A lysine on a loop of the glycine cleavage system H protein from Mesomycoplasma dispar sits at the centre of this story. The starting antibody Fv meets that lysine with its heavy chain, while both chains contact the strands on either side. All structures and outcomes here are computed predictions, and none comes from an experiment.

Target: MQKVANFMIIEQNNEIFTVYLTAELQDDLGTIGFLKFINKKKFEKNEIFAKIEASKTVFSLKTPLKCEVIEFNEAALKNPKILNSHNPEENWLFKAKKIDQIEFDALEDF

Starting design: VH: EVQLQQPGPVLVKPGPSVKISCKASGFISNVIAFHWVKQSHGKSLEWIGLVTPQDREAYYNQQFKGKATLTVDTSSSTAYMDLNSLTSEDSAVYYCTRPNSSGRGTTVWGTGTTVTVSS VL: QIVLTQSPALMAASPGEKVTITCSVSSSTDSSDFHWYQQKSETSPKPWIYGTSNLTSGVPVRFSGSGSGTSYSLTISSMEAEDAATYYCQQTFSYPRTFGGGTKLEIK

Modelled complex:
């Protein structure tokens, strides 16, 4: 089940949510050269969780919903350009839990 | 094609400030960022910074922090640059630019504004 | 910040000659983030080559670009009078964005 918010795709598989950039945002950013994740696990709705420097702009990524991060994509810290890929095995931002199902279900379908 | 319109030449005195507009016109998609570039003596090109319409956040080249202030009015698709404390070293051509949304990596350049700071 | 050094600063070429302009970069950059601009007097710079080797729409095929890492070049296979201009390299890999000092190319 995939929803879209804050220029990101949120994919639910059971209780685990995986977050990706939309193809539109990947294109609008251009080549991503620097990525920093904010060093915490619990985020409020619309809280900045990452900062990006890319060829077209600098951009702050904000969580679409309150969540608890299980895992950030550490490979993207070493090679930020993988976030421009279309391969979902490598272009994910983070995996999370504790997202309110009612709030998730109310998001726009992808 | 999207155009970026800037005012014509401006003659200003040392000391005060000047505000230069950059209006996006034509049929456009989202503008992810407006960038500003200074060209001194018709040769040197220096990146000043950018402003993002989504968050209205500005990011500056360190050499221009305190000299330039970048803002955007999203309702009119217009970016602005304020140059303060003008000296003759600020005399230059100033361009606004923006990336194309098509993913090709090209940029759109504004018409340029020549600022002349008189003594 | 990344420094771009263009060479030569000034050159002239006769019609039909091959022209090569170089740009050295102070630290390695991604080739997708390296670009060339053409500027003629009294006008804004025009995107000419993007991502090292991709010609902007309308750029004659006699132009080409190449390079990687810290060394990049723009080549004109056969000089024409309309190619007389100043050429700038630019990197967009890191902030601040930086440009080379320019190469003024004259027709002889």
């Amino acid at each position: 089940m995939q929803k879209v918010a804050n220029f990101m795709i949120i994919e639910q598989n059971n209780e685990i949510f995986t977050v990706y950039l939309t193809a539109e945002l990947q294109d609008d950013l251009g080549t991503i050269g620097f990525l920093k994740f904010i060093n915490k696990k619990k985020f409020e709705k619309n809280e900045i969780f990452a900062k990006i420097e890319a060829s077209k702009t600098v951009f702050s990524l904000k969580t679409p919903l309150k969540c608890e991060v299980i895992e950030f994509n550490e490979a993207a810290l070493k090679n930020p350009k993988i976030l421009n890929s279309h391969n979902p095995e490598e272009n994910w931002l983070f995996k999370a839990k504790k997202i309110d199902q009612i709030e998730f279900d109310a998001l726009e379908d992808f | 094609e999207v155009q970026l319109q800037q005012p014509g030449p401006v003659l200003v005195k040392p000391g005060p400030s000047v505000k230069i507009s950059c209006k996006a016109s034509g049929f456009i998609s989202n503008v992810i960022a407006f960038h500003w570039v200074k060209q001194s003596h018709g040769k040197s090109l220096e990146w000043i910074g950018l402003v993002t319409p989504q968050d209205r956040e500005a990011y500056y080249n360190q050499q221009f922090k305190g000299k330039a202030t970048l803002t955007v009015d999203t309702s009119s698709s217009t970016a602005y640059m304020d140059l303060n404390s003008l000296t003759s070293e600020d005399s230059a051509v100033y361009y606004c630019t923006r990336p194309n949304s098509s993913g090709r990596g090209t940029t759109v350049w504004g018409t340029g504004t020549t600022v002349t700071v008189s003594s | 910040q990344i420094v771009l050094t263009q060479s030569p600063a000034l050159m002239a070429a006769s019609p039909g000659e091959k022209v090569t302009i170089t740009c050295s970069v102070s630290s390695s950059t991604d080739s997708s983030d390296f670009h060339w601009y053409q500027q003629k007097s009294e006008t804004s710079p025009k995107p000419w080559i993007y991502g090292t080797s991709n010609l902007t729409s309308g750029v004659p095929v006699r132009f080409s670009g190449s390079g990687s890492g810290t060394s990049y070049s723009l080549t004109i296979s056969s000089m024409e009078a309309e190619d007389a201009a100043t050429y700038y390299c630019q990197q967009t890999f890191s902030y601040p964005r930086t440009f080379g000092g320019g190469t003024k190319l004259e027709i002889k």

The lysine is target K56. Antibody residues are marked heavy or light and numbered sequentially along each chain. Each trial is compared with the working design, the best one so far.

## Trial 1: Edits on both chains

Q: What does heavy D55→E + light D33→T + light Y95→T do? Heavy D55 forms a salt bridge with target K62, and light D33 grazes target T31 and S55. Light Y95 rests against target E53 and V58 and hydrogen-bonds to the backbone of A54 and T57.

A: The set is predicted to be severely damaging, and no reliable pose emerges. Losing the well-connected tyrosine is a plausible cause, but the edits are not separated here.

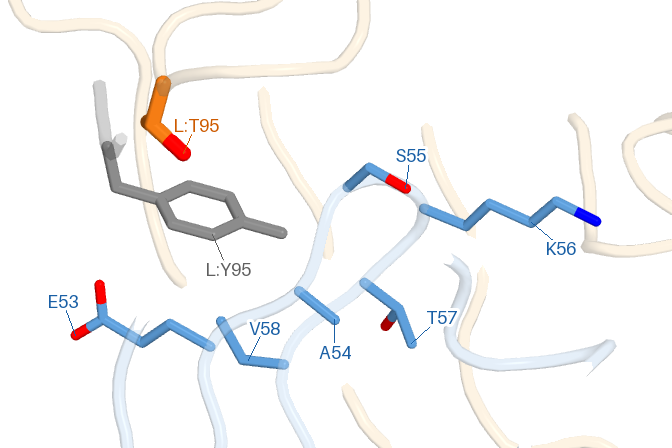
Light Y95→T, with the old side chain gray, the new one orange and target E53 through V58 blue. In every panel, a dashed line is a polar contact in that particular model; the text counts only contacts that most of the models share.

## Trial 2: A charge in CDR-H2

Q: Heavy L50 lies against target T57. How does heavy L50→E fare?

A: It comes out far behind in the prediction, with no dependable pose. A carboxylate probably pays heavily for shedding water in this spot.

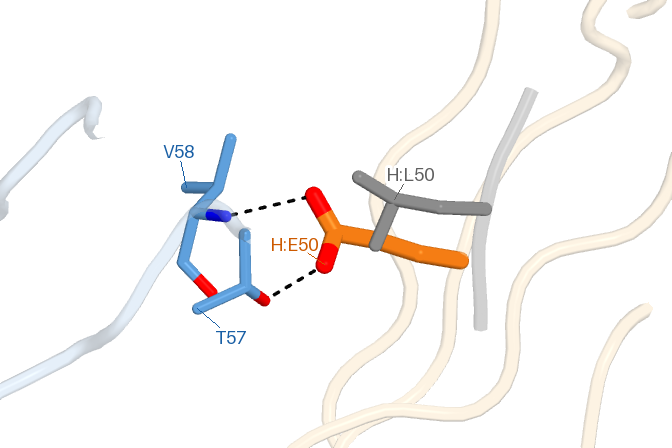
Heavy L50→E beside target T57 and V58.

## Trial 3: Asparagine in CDR-H3

Q: Heavy G105 has no lasting contact with the target. What follows from heavy G105→N?

A: The edit is predicted to be advantageous and joins the working design. The asparagine only brushes target K56, too little to explain the gain. Replacing a flexible glycine may steady the loop.

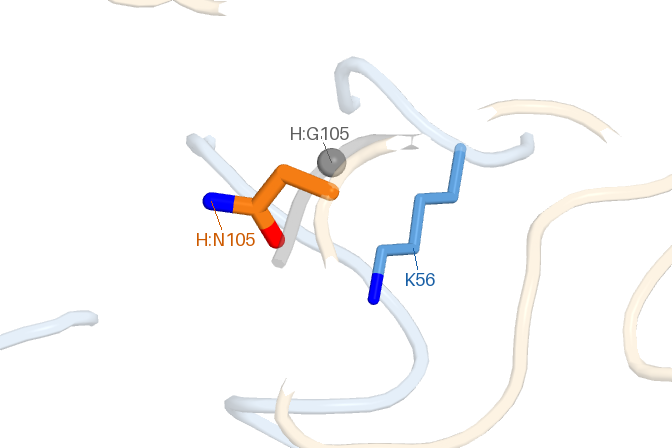
Heavy G105→N near target K56.

## Trial 4: Lysine in CDR-H3

Q: Heavy G103 also lacks a steady partner on the target. Does heavy G103→K matter?

A: It is predicted to be harmless but no better, and is not kept. The lysine finds no partner either, which may be why little changes.

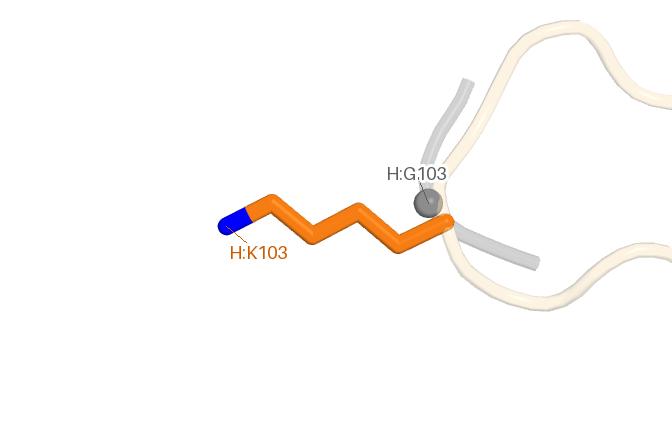
Heavy G103→K, with no target residue near enough to draw.

## Trial 5: Across the heavy loops

Q: What about heavy I32→M + heavy T52→Y + heavy P99→D? Heavy I32 nestles against target D28, T57 and F59, heavy T52 skims target T57 and V58, and heavy P99 presses on target K56.

A: The result is a large predicted loss, without a trustworthy pose. The tyrosine might crowd the target strand, or removing proline might loosen CDR-H3, but no single edit can be blamed.

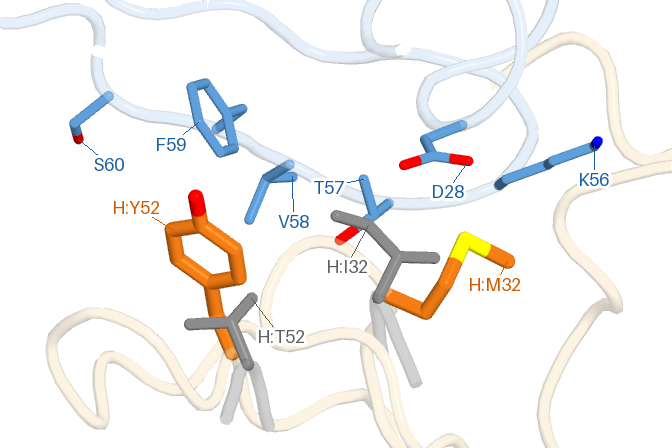
Heavy I32→M + heavy T52→Y with target D28 and K56 through S60.

## Trial 6: Threonine in CDR-H3

Q: In the working design, heavy N100 only just reaches target K56. What does heavy N100→T change?

A: It comes out level in the prediction and is set aside. The threonine's backbone hydrogen-bonds to target K56, and light D33 gains a hydrogen bond to target T31. A backbone contact needs no particular side chain, which may explain the tolerance.

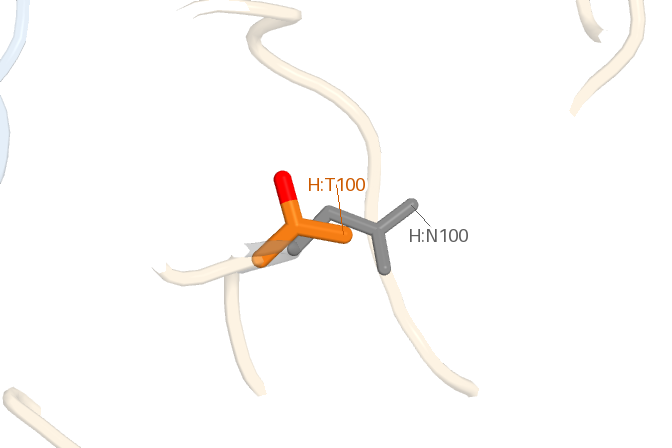
Heavy N100→T, with no target residue within drawing range.

## Trial 7: Three CDR-L3 positions

Q: How does light T92→Q + light Y95→W + light R97→S compare? Light T92 grazes target S55, light Y95 contacts target E53, A54, T57 and V58, and light R97 leans on target S55 and bonds to its backbone.

A: The set is predicted to be tolerated, but is not adopted. The pose shifts: light Q92 meets target K56, light W95 lies on target T57 and bonds to the S55 backbone, and light S97 has no steady contact.

Heavy I32 picks up target F7 and L29, and heavy Q54 bonds to the target S60 backbone. Meanwhile, heavy L50 leaves target T57 and heavy D55 loses its salt bridge. The gains and losses seem to cancel.

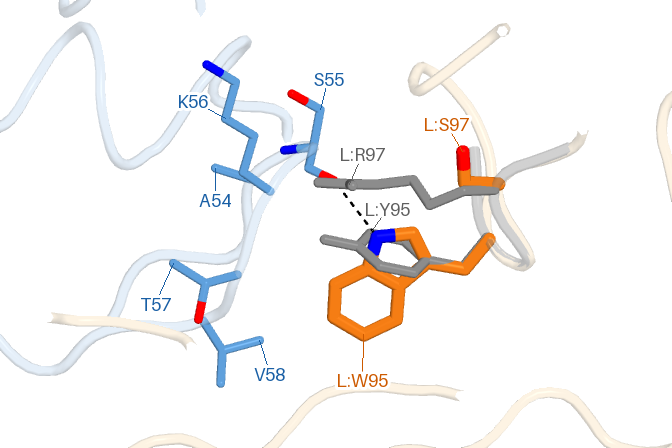
Light Y95→W + light R97→S by target A54 through V58, with the old binder laid onto the new pose.

## Trial 8: A longer acid

Q: Heavy D55 pairs with target K62. What does heavy D55→E do alone?

A: It is expected to reduce affinity. The glutamate settles against target S60 and bonds to its backbone, giving up the salt bridge. The shorter aspartate apparently places the charge better.

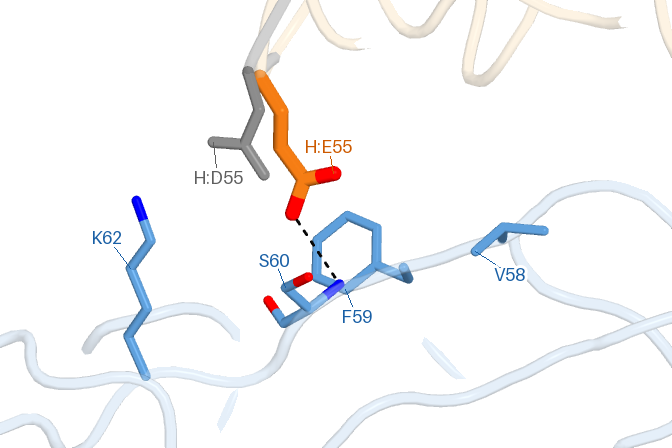
Heavy D55→E with target V58, F59, S60 and K62.

## Trial 9: CDR-H1 and CDR-H3 together

Q: What comes of heavy I32→L + heavy S102→N + heavy R104→P? Heavy I32 contacts target D28, T57 and F59, heavy S102 hydrogen-bonds to target D27, and heavy R104 brushes target K56.

A: The combination is predicted to be harmful. The leucine keeps only target D28, and neither new CDR-H3 residue holds a contact. Heavy L50 loses target T57, though light D33 gains a bond to target T31. The thinner heavy-chain interface is the likely cost.

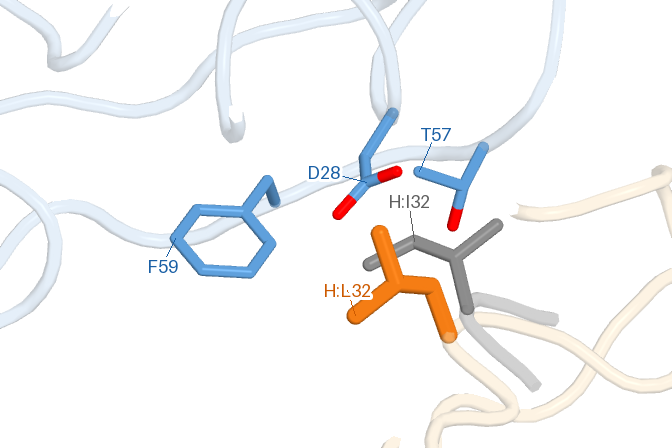
Heavy I32→L near target D28, T57 and F59.

## Trial 10: Size and charge

Q: Where does heavy L50→V + heavy S102→N + light R97→E land? The old residues touch target T57, D27 and S55, respectively.

A: Far behind in the prediction, with no reliable pose to inspect. An acid may be unwelcome near the target's backbone carbonyls, though either heavy edit could contribute.

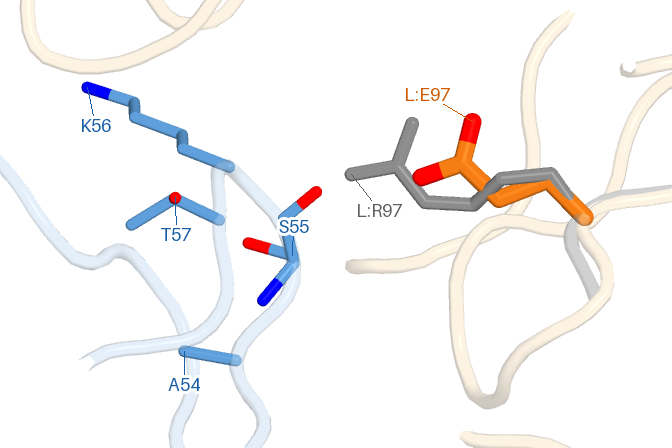
Light R97→E by target A54 through T57, with the variant laid onto the earlier design's pose.

## Trial 11: Three neighbours in CDR-H3

Q: What happens with heavy S102→G + heavy G103→K + heavy R104→K? The serine bonds to target D27, the glycine has no steady contact, and the arginine skims target K56.

A: Together they are expected to enhance affinity, and all three enter the working design. The backbone of heavy G102 hydrogen-bonds to target D28 and K56, and that of heavy K104 to target K56. Heavy K103 forms a salt bridge with target D27, while heavy I32 loses target D28.

Heavy G103→K alone makes no predicted difference, so its new role appears to depend on its neighbours. Perhaps the relocated glycine lets the loop bend toward the target.

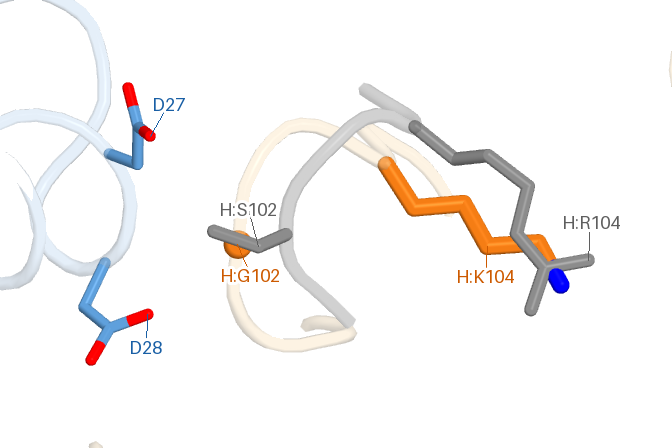
Heavy S102→G + heavy R104→K with target D27 and D28.

## Trial 12: Proline in CDR-H1

Q: Heavy A33 lightly touches target K56 and T57. What is the effect of heavy A33→P?

A: There is no predicted gain or loss, so the working design stands. Proline fits against both residues, and heavy V31 reaches target F7, L25 and D28. Heavy I32 lets go of target T57 and F59, suggesting an even trade.

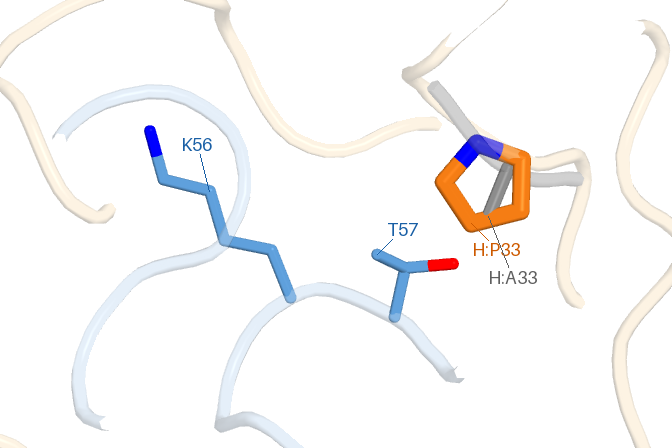
Heavy A33→P beside target K56 and T57.

## Trial 13: Lysine in CDR-H2

Q: Heavy Q54 now rests on target F59. How does heavy Q54→K do?

A: It brings a predicted loss. The lysine lies along target F7 and F59 and pairs with target D28. However, heavy G102 loses its bond to that aspartate, and heavy D55 loses its bridge to target K62. The new pair seems to displace more than it adds.

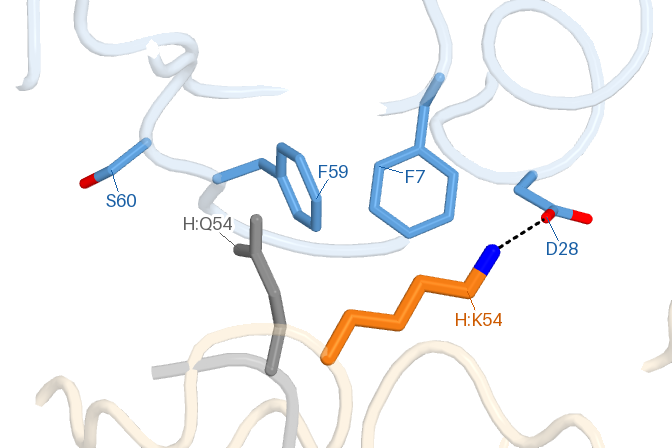
Heavy Q54→K among target F7, D28, F59 and S60.

## Trial 14: CDR-H1 with CDR-L3

Q: What does heavy I32→L + heavy A33→P + light T92→S yield? Heavy I32 sits on target T57 and F59, heavy A33 grazes target K56 and T57, and light T92 brushes target S55.

A: The set is predicted to be tolerated and is not carried forward. The leucine contacts target D28 and K56, the proline meets target K56 and T57, and the serine stays marginal. Heavy V31 covers target F7, L25 and F59, probably compensating for the rearrangement.

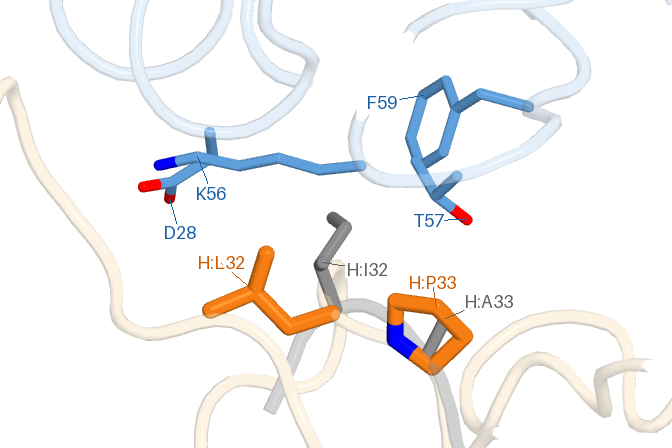
Heavy I32→L + heavy A33→P with target D28, K56, T57 and F59.

## Trial 15: Edits in three loops

Q: How about heavy A33→P + heavy N100→T + light R97→Y? Heavy A33 skims target K56 and T57, and the heavy N100 backbone bonds to target K56. Light R97 leans on target S55 and bonds to the A54 and S55 backbone.

A: The prediction is about even, leaving the working design unchanged. Proline meets target T57, threonine keeps the bond to target K56, and tyrosine keeps the one to target S55. Heavy V31 again gains contacts as heavy I32 loses them, apparently another balanced exchange.

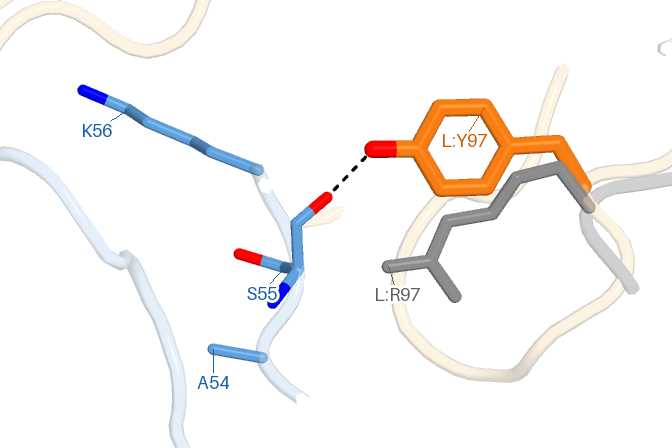
Light R97→Y near target A54, S55 and K56.

## What this target wants

The best design carries heavy S102→G + heavy G103→K + heavy R104→K + heavy G105→N and comes out far ahead of the start in the prediction.

Final design: VH: EVQLQQPGPVLVKPGPSVKISCKASGFISNVIAFHWVKQSHGKSLEWIGLVTPQDREAYYNQQFKGKATLTVDTSSSTAYMDLNSLTSEDSAVYYCTRPNSGKKNTTVWGTGTTVTVSS VL: QIVLTQSPALMAASPGEKVTITCSVSSSTDSSDFHWYQQKSETSPKPWIYGTSNLTSGVPVRFSGSGSGTSYSLTISSMEAEDAATYYCQQTFSYPRTFGGGTKLEIK

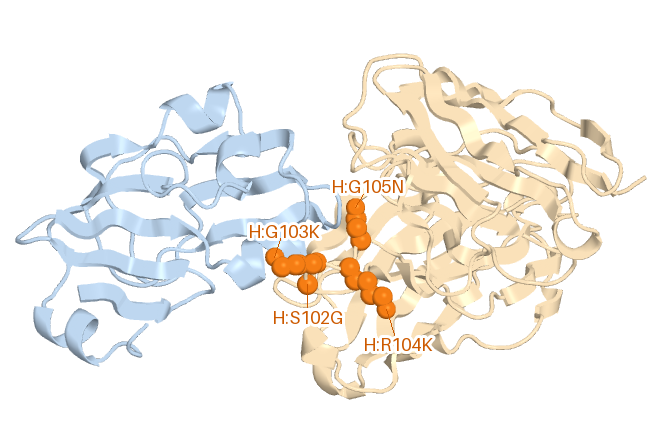
The final complex, with the target pale blue, the binder pale orange and side chains that differ from the start as orange spheres.

The predictions favor surrounding target K56, with heavy P99 against it, heavy H35 bonding to its backbone, and backbone hydrogen bonds from heavy N100, G102 and K104. Both gains arise in CDR-H3: asparagine at heavy 105, and a glycine followed by two lysines at heavy 102 to 104, which brings a positive charge to target D27.

Along the strands, they favor a nonpolar side chain at heavy 50 against target T57, a short acid at heavy 55 for target K62, and hydrophobic contact from heavy 31 or 32. Light 95 probably needs an aromatic ring, while light 97 accepts arginine or, alongside other edits, serine or tyrosine.

The predictions argue against glutamate at heavy 50 or 55 and lysine at heavy 54. Asparagine at heavy 102, aspartate at heavy 99 and glutamate at light 97 are also suspect, though each appears only in combination with other edits.